# Substitutions in a nanobody designed against an immunity 53 family protein

Target, an immunity 53 family protein from Paenibacillus: MLSLQNNVSKKEVDTLDTLKWLQTWYEQNCNGDWEHSNGVKIETVDNPGWYVEINLVETKLEYKCFDLKEIEKDEQNWYYCKVEDGVFHGAGGAGNLEEILICFKQWATEE

Starting nanobody, numbered sequentially along its chain: QVQLQESGGGLVQPGGSLRLSCAASGTDSGLSRAGWYRQAPGKERELVASIFNGILTIYAESVEGRFTISRDNVKNTLYLQMNSLKPEDTAMYYCRDNRTGSWGQGTQVTVSS

Predicted complex (target, then binder):
């Protein structure tokens, strides 16, 4: 799992980049206290689909504005993202987990 | 094959309230991912509110705090409670079962003095 930046195609870097970024973001917020009540939840739901919940309280993102994202490409390809009460919420179709996580990363890293 | 029937529209004064209903038939599990949309004359249909499996609700910014979406699993019915209505809420309101892509026929809401 060492750095692959030198030999990895751009597609592979983009795919791995979001998951590794999320792991790093989580690790950076762990301080012996925050992670006991906060964190990242990713779960399947029977619709079928994914639900993602990321606690932002006491992180640098807590008060960052988020414009609601609502994407309905078709009945199988859809996702929603919002921030409410210090929590990022994502939901999407069975094939749309990556879009939810990319949405979080892009929002979290934009100025 | 989902059949959707909206009701509850009508004429109301500014500041008034209406409750829209959407009854689903023709399936045993409709409306688990579903929403309300509206279309004013000369405009494109826009999202008003959407519900996903009781886990997540989303609202258009223009209606947040005033409208509430809910679902009754027993009656297989989707609701939109509309409070503090404004003239700009005037539109034909449609129910959609987002799992199947099925639409209802619509119910007119008119907010006028």
């Amino acid at each position: 799992m060492l750095s692959l930046q030198n030999n990895v195609s751009k597609k592979e870097v983009d795919t791995l980049d979001t998951l590794k970024w999320l792991q790093t973001w989580y690790e950076q917020n762990c301080n012996g206290d925050w992670e006991h009540s906060n964190g990242v939840k990713i779960e399947t739901v029977d619709n079928p689909g994914w639900y993602v919940e990321i606690n932002l309280v006491e992180t640098k993102l807590e008060y960052k504005c988020f414009d609601l994202k609502e994407i309905e490409k078709d009945e199988q390809n859809w996702y929603y993202c919002k921030v409410e009460d210090g929590v990022f919420h994502g939901a999407g179709g069975a094939g749309n987990l990556e879009e939810i996580l990319i949405c979080f990363k892009q929002w979290a890293t934009e100025e | 094959q989902v059949q959707l029937q909206e009701s509850g529209g009508g004429l109301v004064q500014p500041g008034g309230s209406l409750r829209l209903s959407c009854a689903a038939s023709g399936t045993d599990s409709g409306l688990s991912r579903a929403g309300w949309y509206r279309q004013a004359p000369g405009k494109e249909r826009e999202l008003v509110a959407s519900i996903f499996n009781g886990i997540l609700t989303i609202y258009a910014e223009s209606v947040e705090g005033r409208f509430t979406i809910s679902r009754d699993n027993v009656k297989n019915t989707l609701y939109l409670q509309m409070n503090s209505l404004k003239p700009e809420d005037t539109a034909m309101y449609y129910c959609r079962d987002n799992r199947t892509g099925s639409w209802g026929q619509g119910t007119q809401v008119t907010v006028s003095s």

All structures and binding outcomes here were computed, and none was measured.

## 1. Phe52Tyr

When Phe52Tyr was introduced, what we saw was far looser predicted binding. In the binder's CDR2, Phe52 lay against target Val45, Asn47, Trp78 and Ala91, and tyrosine kept those partners. Elsewhere, binder Tyr37 gained a hydrogen bond to target Glu70, but binder Ser50, Ile58 and Arg96 lost interactions with target Tyr80, Glu70 and Glu75, respectively. The ring's own contacts did not explain the drop. The starting design remained the template.

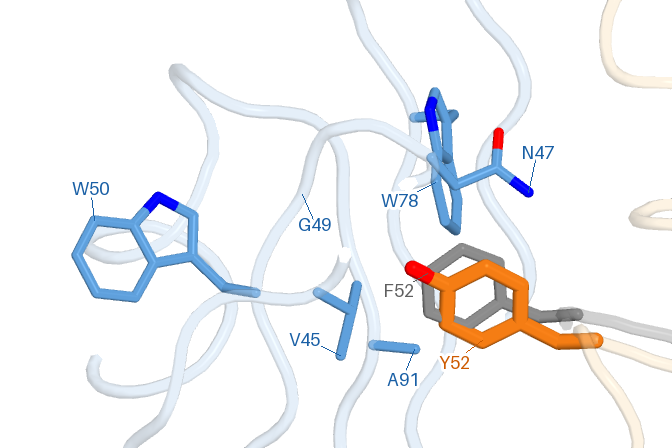
Phe52Tyr, with the old side chain in gray, the new one in orange, and target residues including Val45, Asn47, Trp78 and Ala91 in blue. The close-ups each come from a single predicted structure, whose polar contacts are dashed; a bond that most other predictions lack is treated as absent in the text.

## 2. Asn53Ser, Ile58Arg and Asn98Arg

Given Asn53Ser, Ile58Arg and Asn98Arg, the binder was expected to bind far worse. The mutant could not be placed reliably on the target. In the template, binder Asn53 hydrogen-bonded to target Asp46, Ile58 rested on target Leu68, Glu70 and Tyr80, and Asn98 in CDR3 made only marginal contact. A charge at position 58 may have suited that partly hydrophobic patch poorly, but no substitution was tested separately.

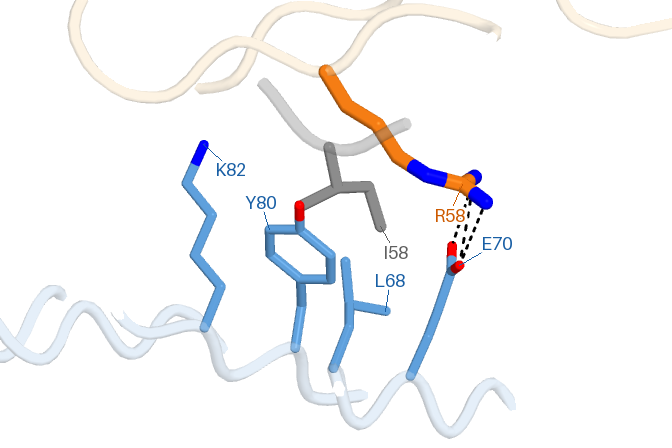
Ile58Arg with target Leu68, Glu70, Tyr80 and Lys82.

## 3. Phe52Ala and Ile58Phe

The change was Phe52Ala with Ile58Phe, and the modelled hold on the target became far looser. No dependable binding mode emerged. Alanine removed the ring that had met target Trp78 and Ala91, while phenylalanine added rigid bulk where isoleucine had met target Leu68 and Tyr80. Either could have unsettled CDR2.

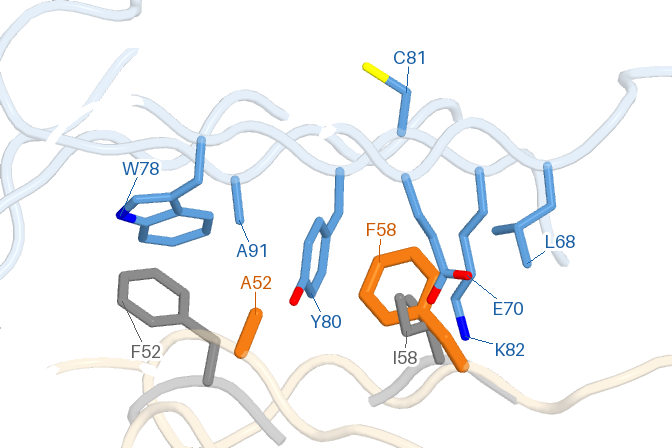
Ile58Phe and Phe52Ala with target residues including Leu68, Trp78, Tyr80 and Ala91.

## 4. Ile58Leu and Gly101Met

For Ile58Leu with Gly101Met, predicted binding was higher. Binder Leu58 kept target Leu68, Glu70 and Tyr80 and also reached Lys82, perhaps because leucine branches farther from the backbone. In CDR3, Gly101 had only brushed target Glu75, whereas methionine supplied a side chain to lay against the target's loop residue Asp74.

Binder Arg33 also settled against target Tyr80, and framework Tyr37 packed against and hydrogen-bonded to target Glu70, although binder Ser32, Ser50 and Asn53 lost their hydrogen bonds across the interface. Neither substitution could be credited alone, and both went into the new template.

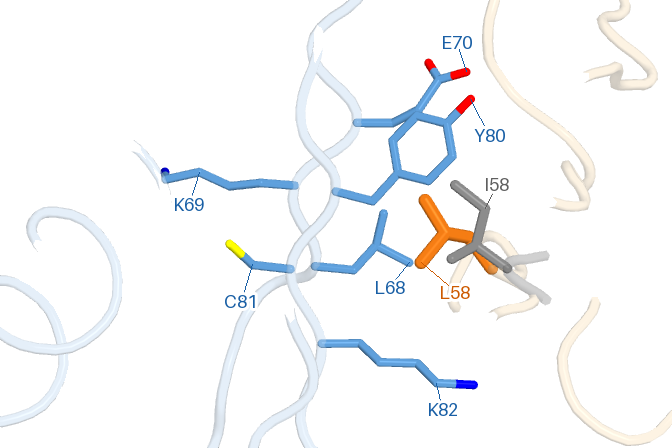
Ile58Leu with target residues including Leu68, Glu70, Tyr80 and Lys82.

## 5. Leu56Met

Under Leu56Met, computed binding improved. Leu56 in CDR2 had covered target Tyr80, Lys82 and His89. Methionine kept these and extended to Cys81, Gly90 and Ala91, all in target strands, while binder Phe52 gave up some packing with target Tyr80. The longer, unbranched side chain probably followed the strand surface more closely. Here the gain belonged to a single substitution, and Met56 joined the template.

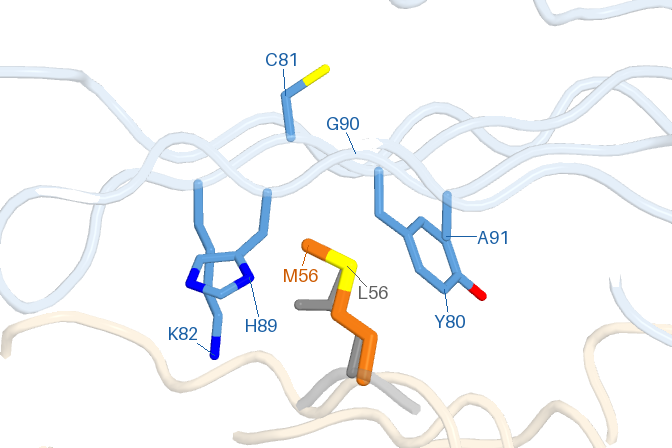
Leu56Met with target Tyr80, Cys81, Lys82, His89, Gly90 and Ala91.

## 6. Leu58Tyr and Arg99Asn

Introducing Leu58Tyr and Arg99Asn gave far looser predicted binding. The complex was too uncertain for its contacts to be read. Binder Leu58 had been seated among target Leu68, Glu70, Tyr80 and Lys82, whereas Arg99 in CDR3 by now only grazed target Glu75. That made the bulky tyrosine the likelier cause, though the pair could not establish it.

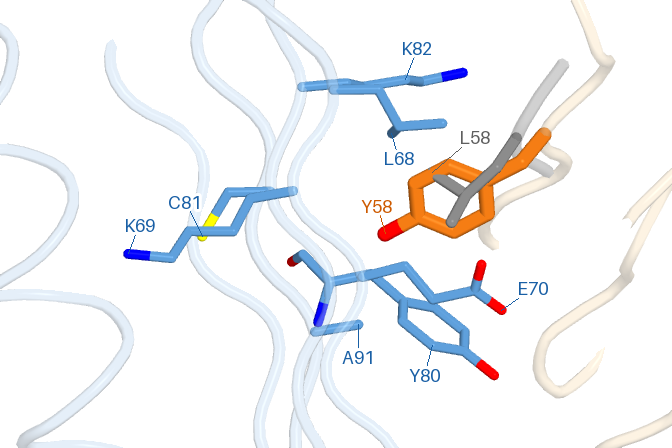
Leu58Tyr with target residues including Leu68, Glu70, Tyr80 and Lys82.

## 7. Asn53Leu

Given Asn53Leu, the binder was expected to bind about as well as the template. Binder Asn53 no longer had a steady partner, and leucine merely skimmed the target loop at Asp46 and Asn47. Binder Phe52 regained contact with target Tyr80. Position 53 seemed too peripheral here for its polarity to matter, and the template kept asparagine.

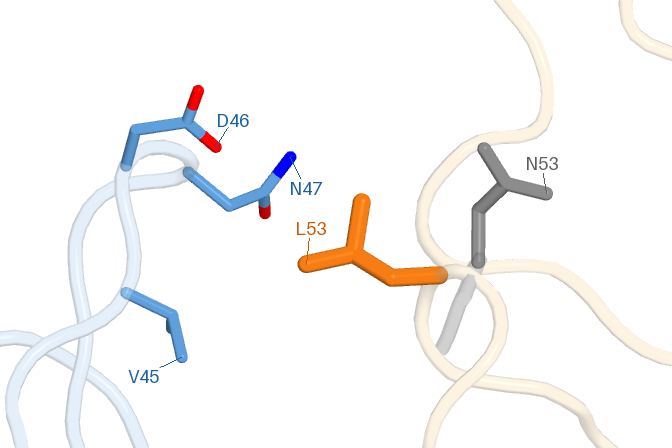
Asn53Leu with target Val45, Asp46 and Asn47.

## 8. Ser50Gln and Arg96Thr

The change was Ser50Gln with Arg96Thr, and the modelled hold loosened greatly. Binder Ser50 had lightly touched target Glu70 and Tyr80, and glutamine now packed against Tyr80 and hydrogen-bonded to it. However, binder Arg33 lost its packing on that ring, and framework Tyr37 and Leu47 lost theirs on target Glu70. Thr96 in CDR3 also lacked arginine's faint contact with target Glu72. Glutamine may have gained its bond by displacing its neighbours, although the two effects were not separated.

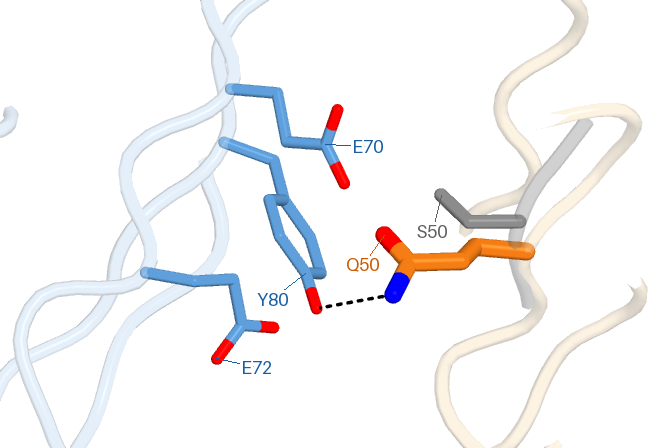
Ser50Gln with target Glu70, Glu72 and Tyr80.

## 9. Ser50Trp, Phe52His and Leu58Phe

For Ser50Trp, Phe52His and Leu58Phe together, predicted binding was far lower. No trustworthy arrangement of the partners was found. Binder positions 50 and 58 had both faced target Glu70 and Tyr80, so large rings there could have competed for space. Histidine also offered a more polar ring to the patch around target Val45 and Trp78.

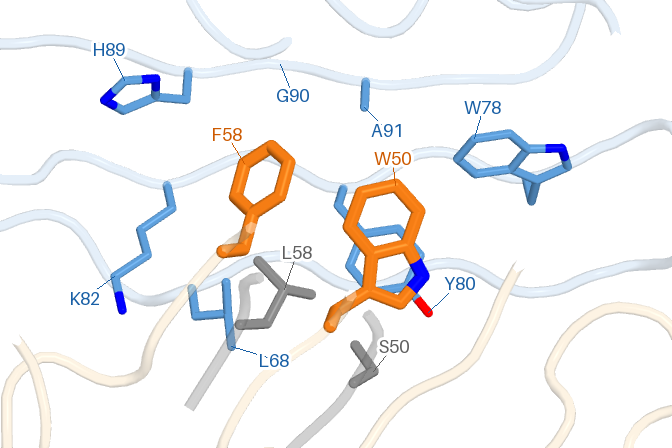
Leu58Phe and Ser50Trp with target residues including Leu68, Trp78, Tyr80 and Lys82.

## 10. Thr57Tyr and Asn98Asp

Under Thr57Tyr and Asn98Asp, computed binding was severely impaired. Binder position 57 kept its backbone hydrogen bond to target Lys82. In this template, binder Asn98 packed against and hydrogen-bonded to target Glu72, and aspartate replaced that pairing with adjacent negative charges.

Binder Arg96 gained a salt bridge to target Glu72, but binder Tyr37 lost its hydrogen bond to target Glu70, and the contacts of binder Arg33 rearranged. Repulsion was a plausible cause, though a cost from the tyrosine could not be excluded.

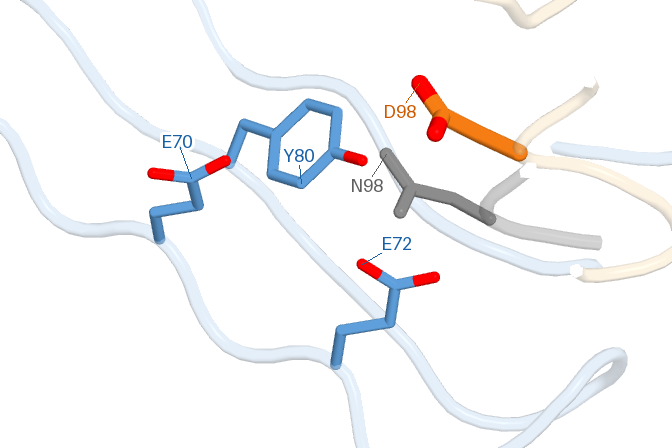
Asn98Asp with target Glu70, Glu72 and Tyr80.

## 11. Ser50Ala, Thr57Ile and Arg99Asn

When Ser50Ala, Thr57Ile and Arg99Asn were introduced, we saw tighter predicted binding. The substituted residues explained little directly. Ala50 had no steady contact, Ile57 retained the backbone bond to target Lys82, and Asn99 only brushed target Asn47 and Glu75.

The gains lay elsewhere, as binder Arg33 hydrogen-bonded to target Tyr80 and binder Met101 spread onto target Glu75. Smaller side chains at 50 and 99 may have let their neighbours settle. All three substitutions were carried into the new template.

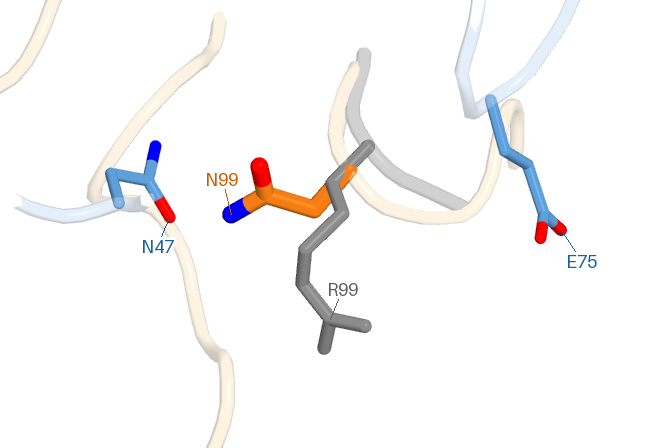
Arg99Asn with target Asn47 and Glu75.

## 12. Phe52Tyr, Asn53Leu and Asn99Arg

Given Phe52Tyr, Asn53Leu and Asn99Arg, the binder was expected to bind far worse. Its position on the target was left uncertain. Of the replaced residues, only Phe52 had packed substantially, while Asn53 and Asn99 both sat at the fringe near target Asn47. The old contacts alone could not identify the cause.

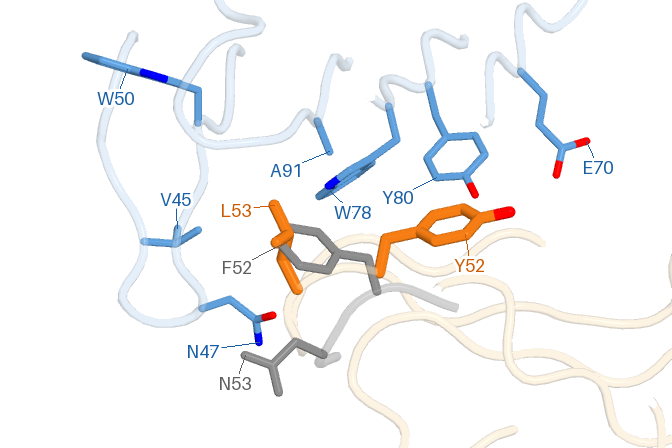
Phe52Tyr and Asn53Leu with target residues including Val45, Asn47, Trp78 and Tyr80.

## 13. Phe52Tyr and Asn53Leu

The change was Phe52Tyr with Asn53Leu, and the modelled hold was neither appreciably tighter nor looser. Binder Tyr52 kept target Asn47, Trp78 and Ala91 but lost Val45, while binder Leu53 leaned on target Asn47.

This mutant differed from the preceding one only in retaining Asn99, which implicated arginine in that drop. It also showed that the cost of tyrosine in mutant 1 depended on the surrounding sequence. The template was unchanged.

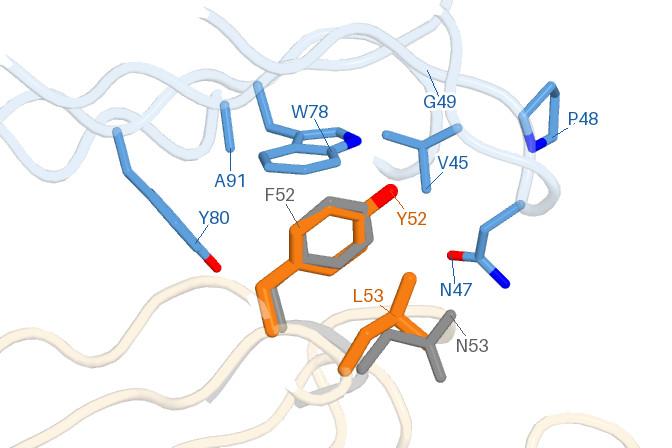
Phe52Tyr and Asn53Leu with target residues including Val45, Asn47, Trp78 and Ala91.

## 14. Ile57Val and Tyr59Phe

For Ile57Val with Tyr59Phe, predicted binding was essentially steady. Valine preserved the hydrogen bond to target Lys82, as expected of a backbone interaction. Binder residue 59 only grazed target Leu68 with or without its hydroxyl. Neither trimmed group appeared to do much at the interface, and neither substitution was kept.

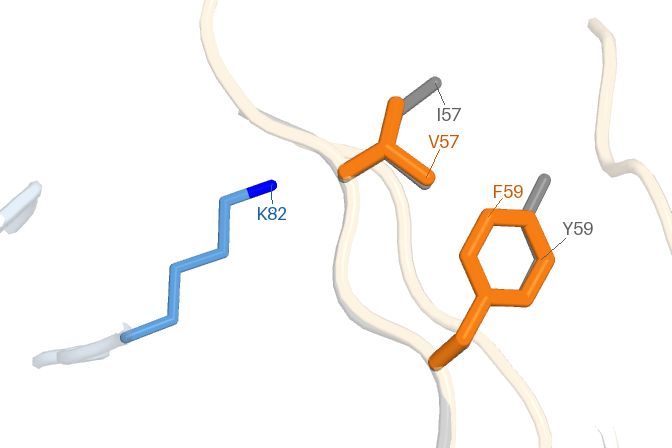
Ile57Val and Tyr59Phe with target Lys82.

## 15. Phe52Leu and Arg96Lys

Under Phe52Leu and Arg96Lys, computed binding was roughly preserved. Binder Leu52 held on to target Trp78 but let go of Val45, Asn47 and Ala91. Lys96 kept the positive charge and the glancing contact with target Glu72. Binder Arg33 traded its hydrogen bond to target Tyr80 for one to the backbone of target Asp74. An aromatic ring at 52 thus seemed dispensable in this setting, though the template stayed as it was.

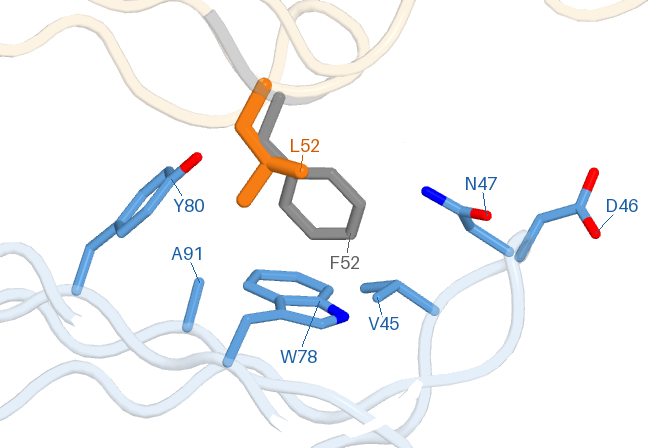
Phe52Leu with target residues including Val45, Asn47, Trp78 and Ala91.

## 16. Asn53Leu, Ile57Thr and Asn99Arg

Introducing Asn53Leu, Ile57Thr and Asn99Arg gave far looser predicted binding. Binder Leu53 moved onto target Val45, Asn47, Trp78 and Ala91, the usual partners of binder Phe52. Thr57 kept the backbone bond, and Arg99 formed a salt bridge with target Glu75.

Meanwhile, binder Arg33 lost its packing and hydrogen bond with target Tyr80, and binder Tyr37 lost its bond to target Glu70. The binder may have shifted, gaining contacts at the edges at the expense of the centre. Arg99 was again suspect, but was not isolated here.

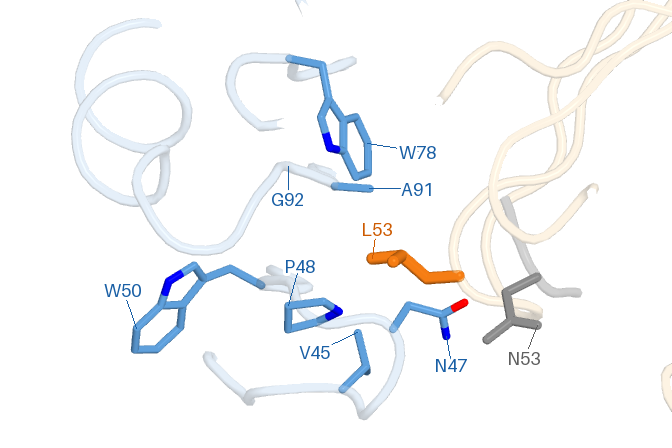
Asn53Leu with target residues including Val45, Asn47, Trp78 and Ala91.

## 17. Arg33Phe and Tyr59Glu

Given Arg33Phe and Tyr59Glu, the binder was expected to bind far worse. No convincing complex was obtained. Arg33 in CDR1 had formed a salt bridge with target Glu72, lain against target Trp78 and Tyr80, and hydrogen-bonded to the latter. Phenylalanine could supply neither the charge nor the hydrogen bond, which was probably costly. Glu59 also added a negative charge near an already acidic target surface.

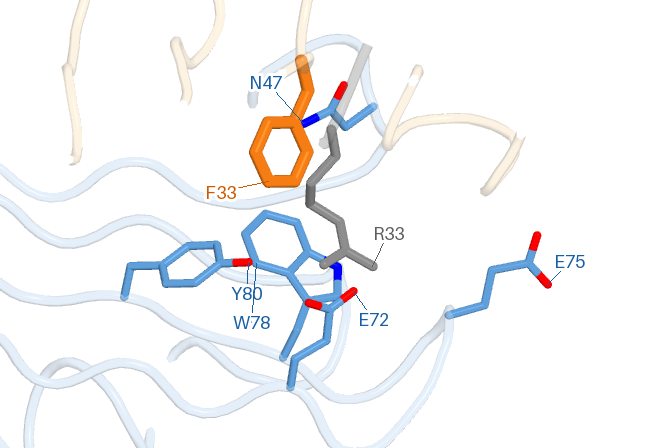
Arg33Phe with target Asn47, Glu72, Glu75, Trp78 and Tyr80.

## 18. Leu58Gly and Thr100Ser

The change was Leu58Gly with Thr100Ser, and the modelled hold became much looser. Glycine abandoned target Leu68, Glu70 and Tyr80 and scarcely reached Lys82, while Ser100 lost only a faint contact with target Glu75. Binder Ala50 and Asn98 engaged target Tyr80 as binder Arg33 left it, and binder Glu61 came near the like-charged target Asp67. Removing the leucine side chain most likely drove this rearrangement, though it was not tested alone.

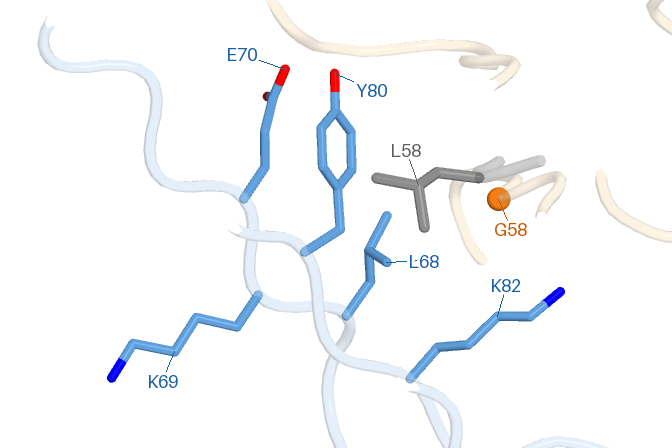
Leu58Gly with target Leu68, Lys69, Glu70, Tyr80 and Lys82.

## The best design and what the target favored

Mutant 11 was the best overall, with a confidently modelled interface and far better predicted binding than the start. It carried Ser50Ala, Leu56Met, Thr57Ile, Ile58Leu, Arg99Asn and Gly101Met.

Final sequence: QVQLQESGGGLVQPGGSLRLSCAASGTDSGLSRAGWYRQAPGKERELVAAIFNGIMILYAESVEGRFTISRDNVKNTLYLQMNSLKPEDTAMYYCRDNNTMSWGQGTQVTVSS

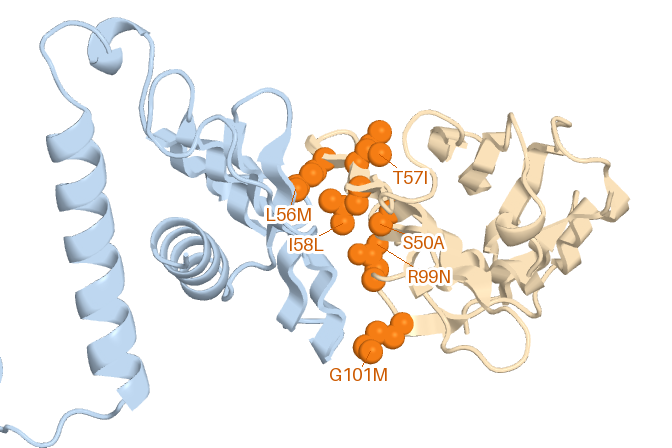
The whole final complex, with the target in pale blue, the binder in pale orange, and side chains that differ from the start as orange spheres.

The predictions favored a binder that covered the target strands around Tyr80 and Lys82 with aliphatic CDR2 side chains, namely methionine at 56 and leucine at 58, with a small residue at 50. Binder position 57 bonded through its backbone and accepted isoleucine or valine. Position 52 suited a hydrophobic side chain against target Trp78, with leucine or tyrosine matching phenylalanine in particular combinations. Binder Ile55, never varied, covered target Val45 and Tyr51.

Along the target's acidic stretch, the favored design placed binder Arg33 and Asn98 at target Glu72, framework Tyr37 and Leu47 at target Glu70, and binder Met101 over target Asp74 and Glu75.

The predictions disfavored mutants with glycine, arginine or an aromatic ring at binder position 58, bulk at 50, alanine or histidine at 52, a charge at 98, arginine restored at 99, or loss of Arg33. Most of those warnings came from combined substitutions, so they were less certain than the preference for Met56.